# Recognition of PqqD by a nanobody

The target is pyrroloquinoline quinone biosynthesis protein PqqD from Actinomycetes: MNTGHRVPRRVLGVRVRRVSGDLVIGIDTDALELTDVARLIYESADGRNRVADIVDIVAAAYDADPAEVSVDVREFLDDLAGRGVVEWAVEEPFR

The starting binder is a nanobody (VHH): EVQLLESGGGEVQPGGSLRLSCAASGFTVSGKAMSWYRQAPGKQREWVSVITNGGSTEYAESVKGRFTISRDNAKNTLYLQMSSLRAEDTAVYYCAKTLVSRGGEVVQLVAYWGQGTLVTVKP

Predicted complex (target, then binder):
Amino acid sequence: MNTGHRVPRRVLGVRVRRVSGDLVIGIDTDALELTDVARLIYESADGRNRVADIVDIVAAAYDADPAEVSVDVREFLDDLAGRGVVEWAVEEPFR
Amino acid sequence: EVQLLESGGGEVQPGGSLRLSCAASGFTVSGKAMSWYRQAPGKQREWVSVITNGGSTEYAESVKGRFTISRDNAKNTLYLQMSSLRAEDTAVYYCAKTLVSRGGEVVQLVAYWGQGTLVTVKP
């Protein structure tokens, strides 16, 4: 299943702190630390970038294989969505 | 949900050995670049080793020849076999999913910093 057209968006109201260039996201009593690639993925989930766009951003920033990056980005965004940190925006259909 | 759970740490004398485990859930470790990191008290977290998506391994110079990274795809588990342990190896050890650039640079992709597993090498 190709989900590269889906649009992720950071959930409003999630507690986020920046610590020494990293992001720390509060989830209940735990914290999720996002560094390097994970931070870039999260910050790119702006409700406008498609997953495919985020893959391109990450692959360019780290000079990495887009095929490997695509798998990693999709899995990470799905995990963030499952944690309530990211949500999927409704795409505008075309014909 | 993605979860990485480290175990196998403990106290050991210099020259001793330990095997650390990292049980993954919510994704598969097969075909991924996976790394071990460690953080000594008062120091920044440092990269220790990677096993690449193709199965190649690389090590920080300070541990090369003493540590071996591996994975068991059937158990979805990453391992770090440590031998010839030294006092400077004392740290909390963490595993992480990483990305390896075309130039060979290792960058952390998913950052779960749970408790990790403590390795203490007695003075």
């Amino acid at each position: 299943m190709n989900t590269g057209h889906r649009v992720p968006r950071r959930v409003l109201g999630v507690r986020v702190r920046r610590v020494s260039g990293d992001l720390v996201i509060g989830i209940d009593t735990d914290a999720l630390e996002l560094t390097d690639v994970a931070r870039l993925i999260y910050e790119s989930a702006d409700g406008r970038n498609r997953v495919a766009d985020i893959v391109d951003i990450v692959a360019a920033a780290y000079d990495a294989d887009p095929a490997e990056v695509s798998v990693d980005v999709r899995e990470f965004l799905d995990d963030l969505a499952g944690r309530g940190v990211v949500e999927w925006a409704v795409e505008e259909p075309f014909r | 949900e993605v979860q990485l759970l480290e175990s196998g740490g403990g106290e050991v004398q210099p020259g001793g050995s330990l095997r650390l485990s990292c049980a993954a859930s919510g994704f598969t470790v097969s075909g991924k670049a996976m790394s071990w990191y460690r953080q000594a008290p008062g120091k920044q977290r440092e990269w220790v080793s990677v096993i690449t998506n193709g199965g190649s391994t690389e090590y920080a110079e300070s541990v090369k020849g003493r540590f071996t990274i591996s994975r068991d795809n059937a158990k979805n588990t990453l391992y770090l076999q440590m031998s010839s342990l030294r006092a400077e190896d004392t740290a909390v050890y963490y595993c992480a999913k990483t990305l390896v650039s075309r130039g060979g640079e290792v960058v952390q992709l998913v950052a779960y910093w749970g408790q990790g597993t403590l390795v203490t090498v007695k003075p």

The site combines a hydrophobic surface (Val37, Ala38, Ile41, Tyr62, Val69, Phe76) with many acidic residues, including Glu33, Asp63, Asp72 and Asp79, and the basic Arg83. The nanobody engages it mainly through CDR3, its third hypervariable loop, where every substitution below lies. Numbering is sequential along each chain and follows no antibody scheme.

All structures and outcomes here are computed predictions; none comes from an experiment. Each variant is ranked against the template, the best design so far.

## 1. p.Gln108Trp and p.Val110Arg

Predicted affinity falls with p.Gln108Trp and p.Val110Arg together. In the template, Gln108 hydrogen-bonds to target Thr35 and the Val37 backbone, while Val110 rests against target Phe76. The variant cannot be placed reliably. Added bulk may be responsible, but neither substitution can be singled out.

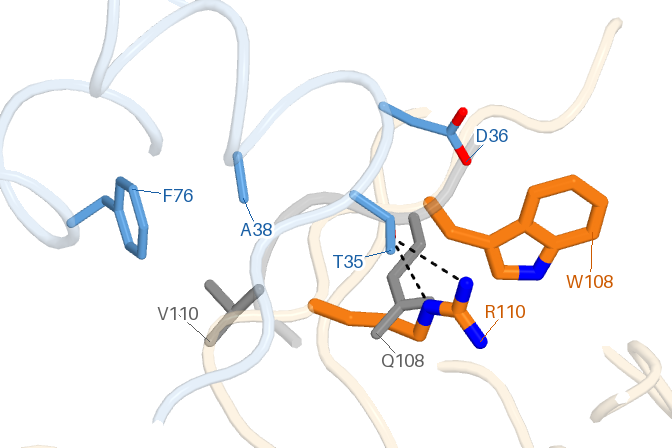
Substitutions p.Gln108Trp and p.Val110Arg, with old side chains gray, new ones orange, and target Thr35, Asp36, Ala38 and Phe76 blue. Only one of the repeated predictions is pictured each time, with dashes for its possible hydrogen bonds; the description keeps to bonds found in a majority of the models.

## 2. p.Tyr112Phe

The substitution p.Tyr112Phe is predicted to be neutral and is not retained. Tyrosine contacts target Leu32 and Arg83 and hydrogen-bonds to Asp79; phenylalanine, lacking the hydroxyl, only grazes Glu33. New packing between binder Trp113 and target Phe76 may compensate.

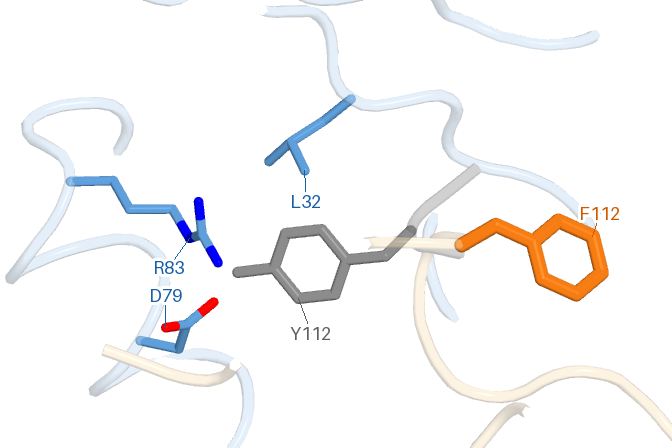
Substitution p.Tyr112Phe beside target Leu32, Asp79 and Arg83.

## 3. p.Leu99Pro

With p.Leu99Pro, the variant scores far below the template. Leucine sits among target Val37, Ala64, Glu68 and Val69. No dependable binding geometry emerges for proline, which probably covers this patch poorly and may distort the loop.

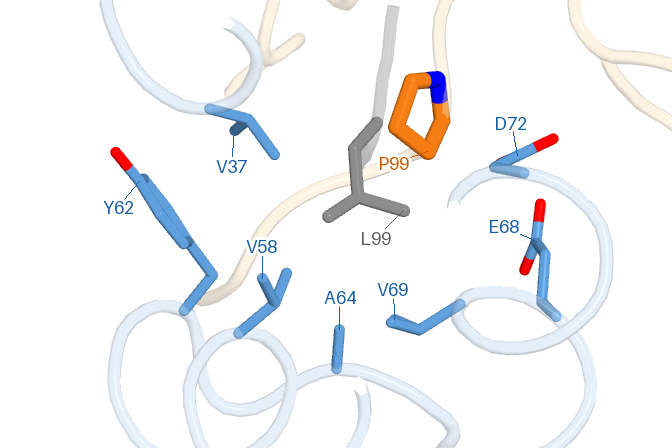
Substitution p.Leu99Pro among target Val37, Tyr62, Ala64, Glu68 and Val69.

## 4. p.Ser101Arg

Introducing p.Ser101Arg is predicted to be harmful. Serine lightly brushes target Tyr62 and Asp63. Arginine might seem suited to the nearby carboxylate, but the modelled complex is uncertain, and contacts do not explain the loss.

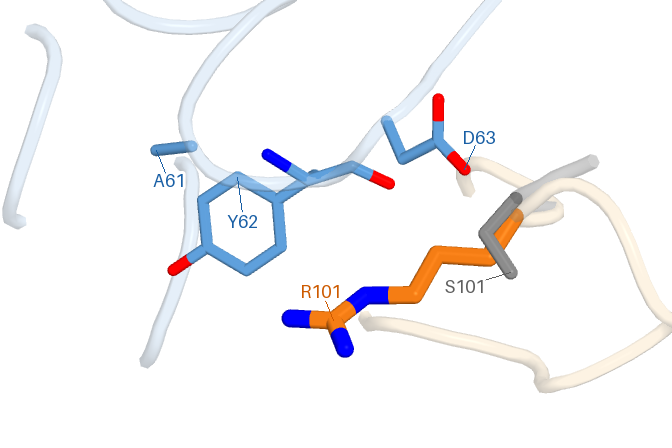
Substitution p.Ser101Arg near target Ala61, Tyr62 and Asp63.

## 5. p.Ala111Asn and p.Tyr112Glu

The pair p.Ala111Asn and p.Tyr112Glu is predicted to be deleterious. Ala111 originally lies against target Glu33, and Tyr112 meets Leu32, Asp79 and Arg83. The variant has no reliable placement. Trading an aromatic ring for a negative charge near Asp79 is a plausible cost, although asparagine may contribute.

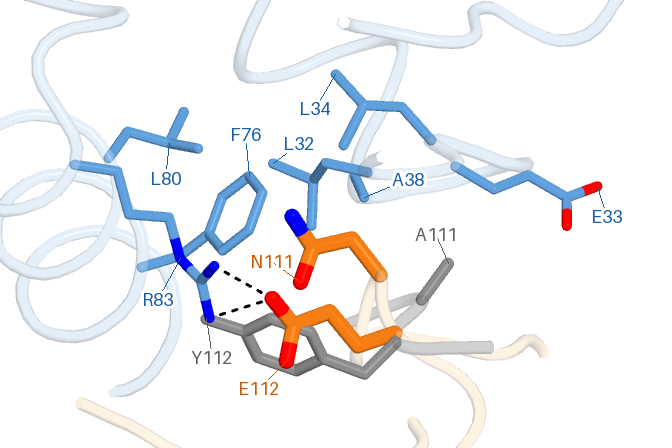
Substitutions p.Ala111Asn and p.Tyr112Glu with target Leu32, Glu33, Phe76 and Arg83.

## 6. p.Leu109Arg

With p.Leu109Arg, predicted affinity falls. Leucine packs against target Val37 and Asp72, and its backbone bonds to that of Ala38. Arginine's position is unresolved; burying charge beside Val37 may cost more than attraction to Asp72 repays.

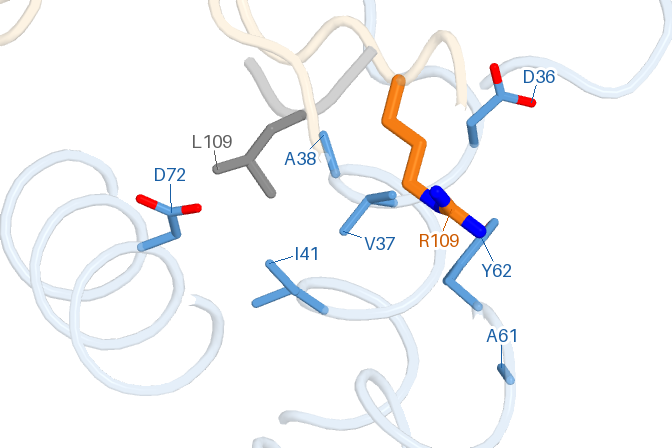
Substitution p.Leu109Arg, superimposed on the template's pose, with target Val37, Ala38, Ile41 and Asp72.

## 7. p.Val107Trp and p.Gln108Pro

Combining p.Val107Trp and p.Gln108Pro is predicted to be beneficial, and this variant becomes the template. Tryptophan keeps valine's contacts with target Val37 and Tyr62 and adds Asp36. Proline only skims the surface, giving up glutamine's hydrogen bonds to Thr35 and Val37. Binder Leu109 also loses its backbone bond to Ala38, and Leu99 its contact with Glu68. Broader aromatic packing or a stiffer loop may outweigh these losses, but the contributions cannot be separated.

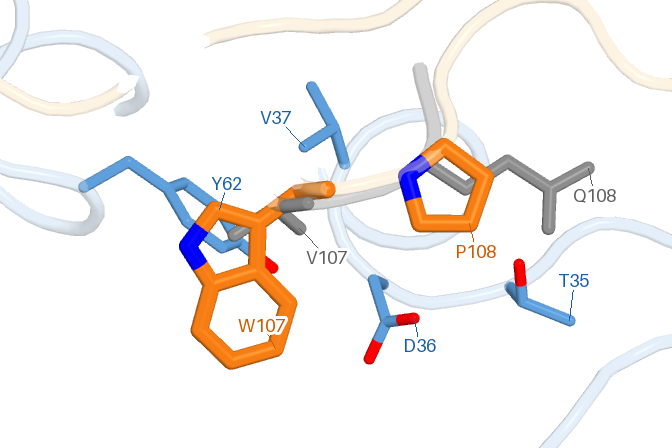
Substitutions p.Val107Trp and p.Gln108Pro with target Thr35, Asp36, Val37 and Tyr62.

## 8. p.Gly103His

The p.Gly103His variant scores about level with the template, so glycine stays. Histidine forms a hydrogen bond to target Asp63, which glycine scarcely reaches. Competition from water may leave that bond with little net value.

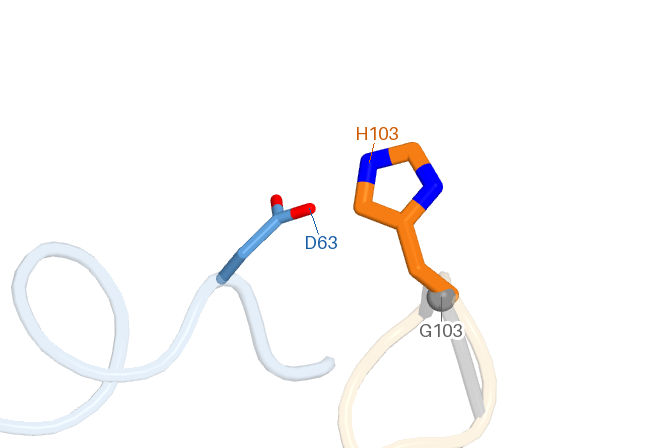
Substitution p.Gly103His beside target Asp63.

## 9. p.Leu99Ile and p.Leu109Tyr

A variant carrying p.Leu99Ile and p.Leu109Tyr scores below the template. Ile99 keeps target Ala64 and Val69 but loses Val37 and Tyr62. Tyr109 retains leucine's packing, reaches target Ile41 and hydrogen-bonds to Asp72. Elsewhere, binder Ala111 gains Phe76, Trp107 loses Val37, and Tyr112 loses its bond to Asp79. Either substitution could account for the decline.

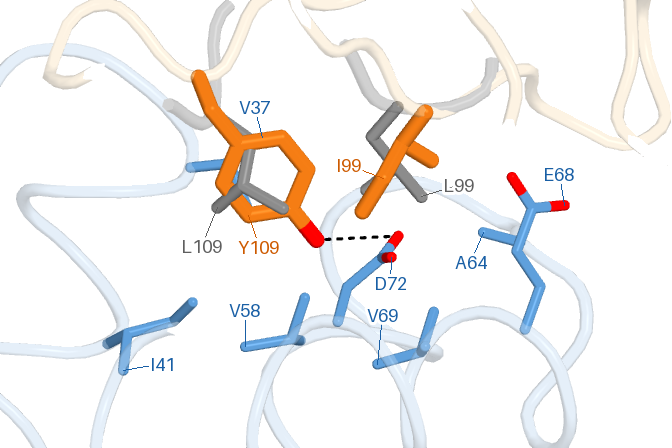
Substitutions p.Leu99Ile and p.Leu109Tyr with target Val37, Ile41, Ala64, Val69 and Asp72.

## 10. p.Leu99Phe and p.Arg102Tyr

When p.Leu99Phe accompanies p.Arg102Tyr, predicted affinity falls sharply. Phe99 retains target Val37, Tyr62 and Ala64 but loses Val69, suggesting that the rigid ring fits poorly. Tyr102 preserves the backbone bond to target Asp63 and lies along Asp63 to Asp65, but lacks arginine's salt bridge to Asp63 and hydrogen bond to Ala64. This pairing alone cannot apportion the loss.

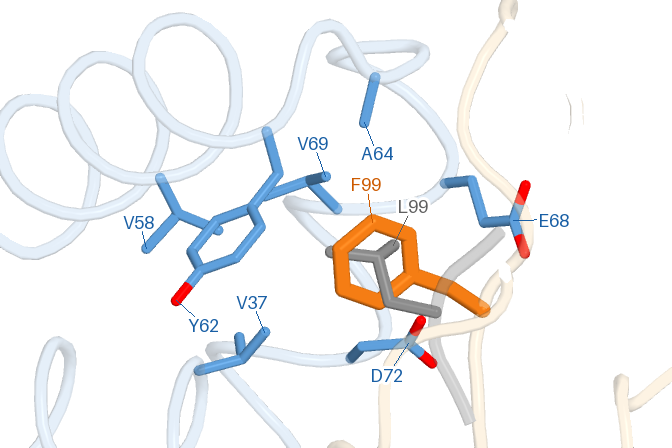
Substitution p.Leu99Phe among target Val37, Tyr62, Ala64 and Val69.

## 11. p.Leu99Ala

On its own, p.Leu99Ala is predicted to be strongly deleterious. Leucine spans target Val37, Tyr62, Ala64 and Val69, whereas the alanine variant yields no trustworthy complex. A methyl group is probably too small to fill this hydrophobic space.

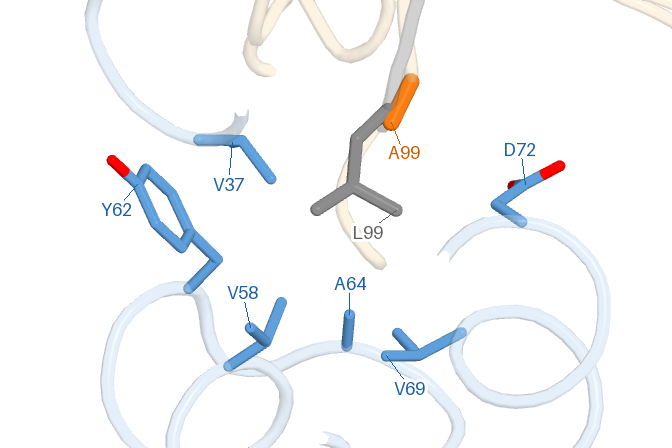
Substitution p.Leu99Ala with target Val37, Tyr62, Ala64 and Val69.

## 12. p.Val110Gly

With p.Val110Gly, predicted affinity rises, and glycine is carried forward. Valine has only marginal contact with target Phe76 in the outgoing template, whereas the glycine backbone hydrogen-bonds to Thr35. Neighbouring binder Leu109 gains backbone bonds to target Val37 and Ala38 and packs against the latter.

Glycine's flexibility probably lets the main chains approach closely enough to pair. This apparently outweighs losing the salt bridge from binder Arg45 to target Glu33 and the packing of Trp107 against Asp36 and Val37.

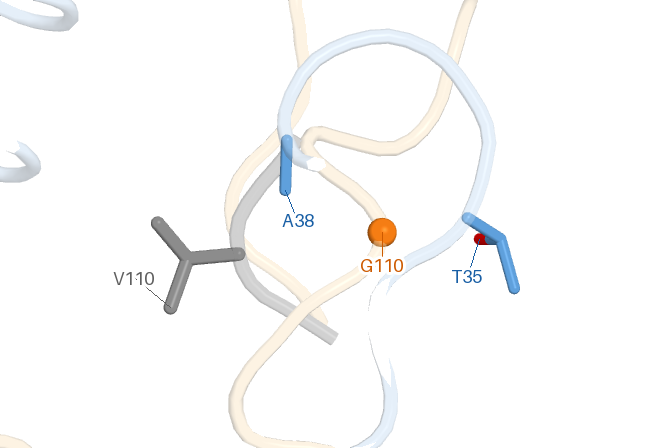
Substitution p.Val110Gly, with the old binder superimposed on the new pose, beside target Thr35 and Ala38.

## 13. p.Leu99Val

The substitution p.Leu99Val is predicted to be harmless, but is not adopted. Of leucine's target partners, valine keeps only Val37. Binder Asn53 gains a hydrogen bond to target Glu68, while Leu109 loses its packing against Ala38. The new bond may compensate, though contacts do not fully explain this tolerance.

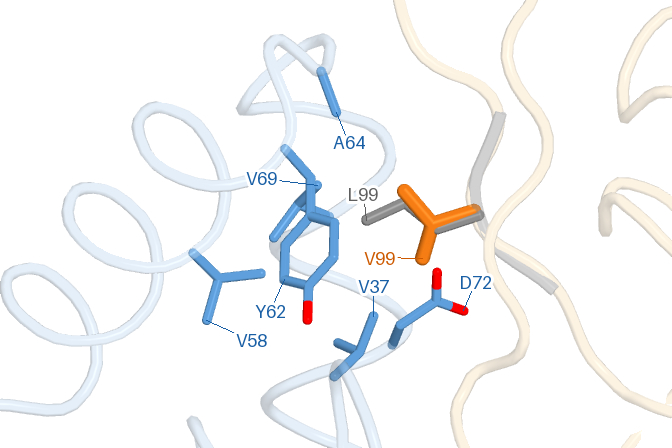
Substitution p.Leu99Val near target Val37, Tyr62, Ala64 and Val69.

## 14. p.Ala111Lys

The p.Ala111Lys variant scores far below the template. Alanine now rests against target Phe76; lysine instead brings positive charge close to target Arg83. Binder Pro108 loses contact with Asp36, and Leu109 loses its Val37 backbone bond and Ala38 packing. Repulsion and bulk probably unsettle the whole segment.

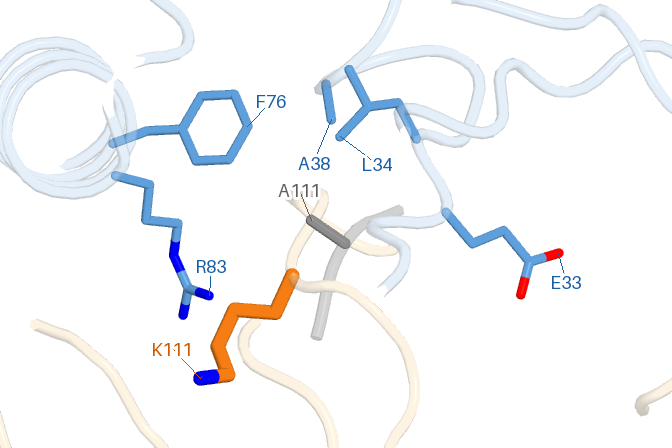
Substitution p.Ala111Lys with target Glu33, Ala38, Phe76 and Arg83.

## 15. p.Arg102Trp

After p.Arg102Trp, predicted affinity is essentially unchanged, and the template stands. Tryptophan forfeits the salt bridge to target Asp63 and the hydrogen bond to Ala64, but keeps the Asp63 backbone bond and extends its packing over Ala64 and Asp65. The exchange appears roughly even.

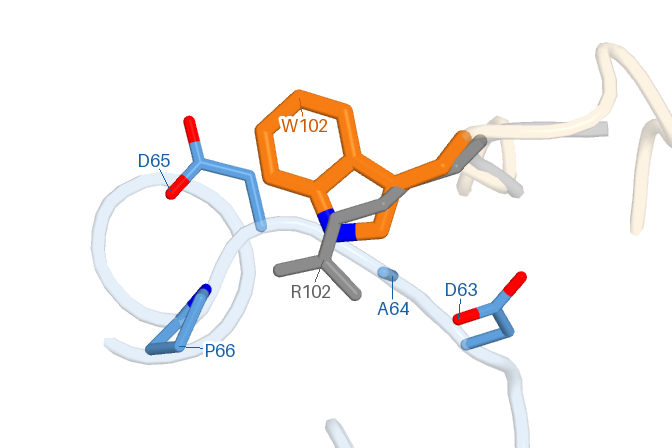
Substitution p.Arg102Trp along target Asp63, Ala64, Asp65 and Pro66.

## 16. p.Arg102Lys

The substitution p.Arg102Lys is predicted to be neutral, and arginine remains. Despite its charge, lysine makes no salt bridge; it contacts target Asp63 and Ala64 and preserves the Asp63 backbone bond. That bond, shared with arginine and tryptophan, may matter more than side-chain identity.

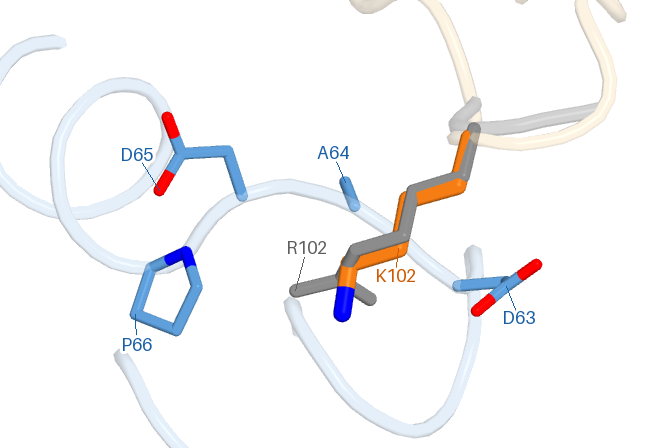
Substitution p.Arg102Lys along target Asp63, Ala64, Asp65 and Pro66.

## 17. p.Leu109Phe

Introducing p.Leu109Phe is predicted to be helpful, and the substitution is kept. Phenylalanine preserves leucine's packing and backbone bonds with target Val37 and Ala38, and also reaches Ile41, Asp72 and Phe76. Binder Arg102 loses its hydrogen bond to Ala64. The ring probably fills this largely nonpolar space more completely without burying a polar group.

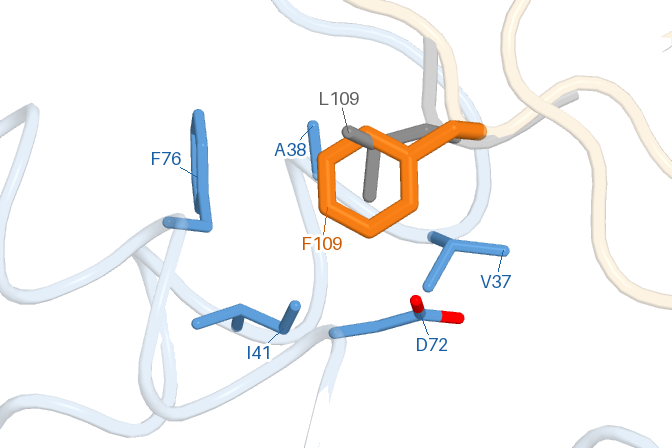
Substitution p.Leu109Phe among target Val37, Ala38, Ile41, Asp72 and Phe76.

## What the predictions favor

The best design carries p.Val107Trp, p.Gln108Pro, p.Leu109Phe and p.Val110Gly. It scores far above the start, with a confidently modelled interface.

Its sequence is: EVQLLESGGGEVQPGGSLRLSCAASGFTVSGKAMSWYRQAPGKQREWVSVITNGGSTEYAESVKGRFTISRDNAKNTLYLQMSSLRAEDTAVYYCAKTLVSRGGEVWPFGAYWGQGTLVTVKP

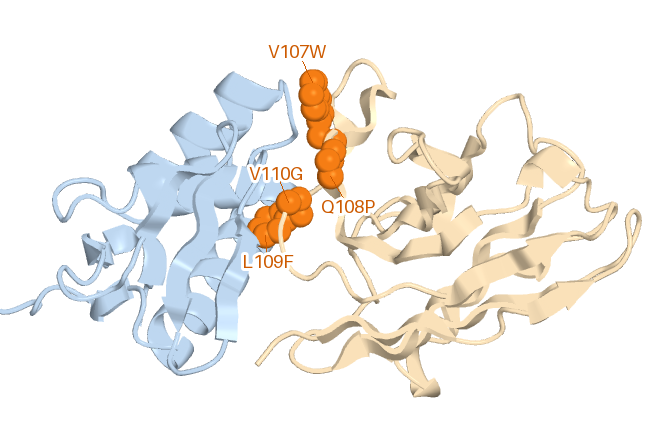
The final complex, with the target pale blue, the binder pale orange, and side chains differing from the start as orange spheres.

The predictions favor hydrophobic packing around target Val37, joined to backbone pairing. Binder position 99 prefers a medium aliphatic side chain, leucine or valine. Position 109 favors phenylalanine, and 110 favors glycine, with both backbones bonded to the target's Thr35 to Ala38 segment. Trp107 and Pro108 are supported only as a pair, and small Ala111 suits the surface beside target Phe76.

Around this core, binder Lys32 and Lys97 retain salt bridges to the target's acidic helix, although neither is varied. Position 102 accepts arginine, lysine or tryptophan, 103 accepts glycine or histidine, and 112 accepts tyrosine or phenylalanine.

The predictions disfavor proline or alanine at 99, arginine at 101 or 109, and lysine at 111. Although the site is acidic, they reward close fit and backbone hydrogen bonds over added positive charge.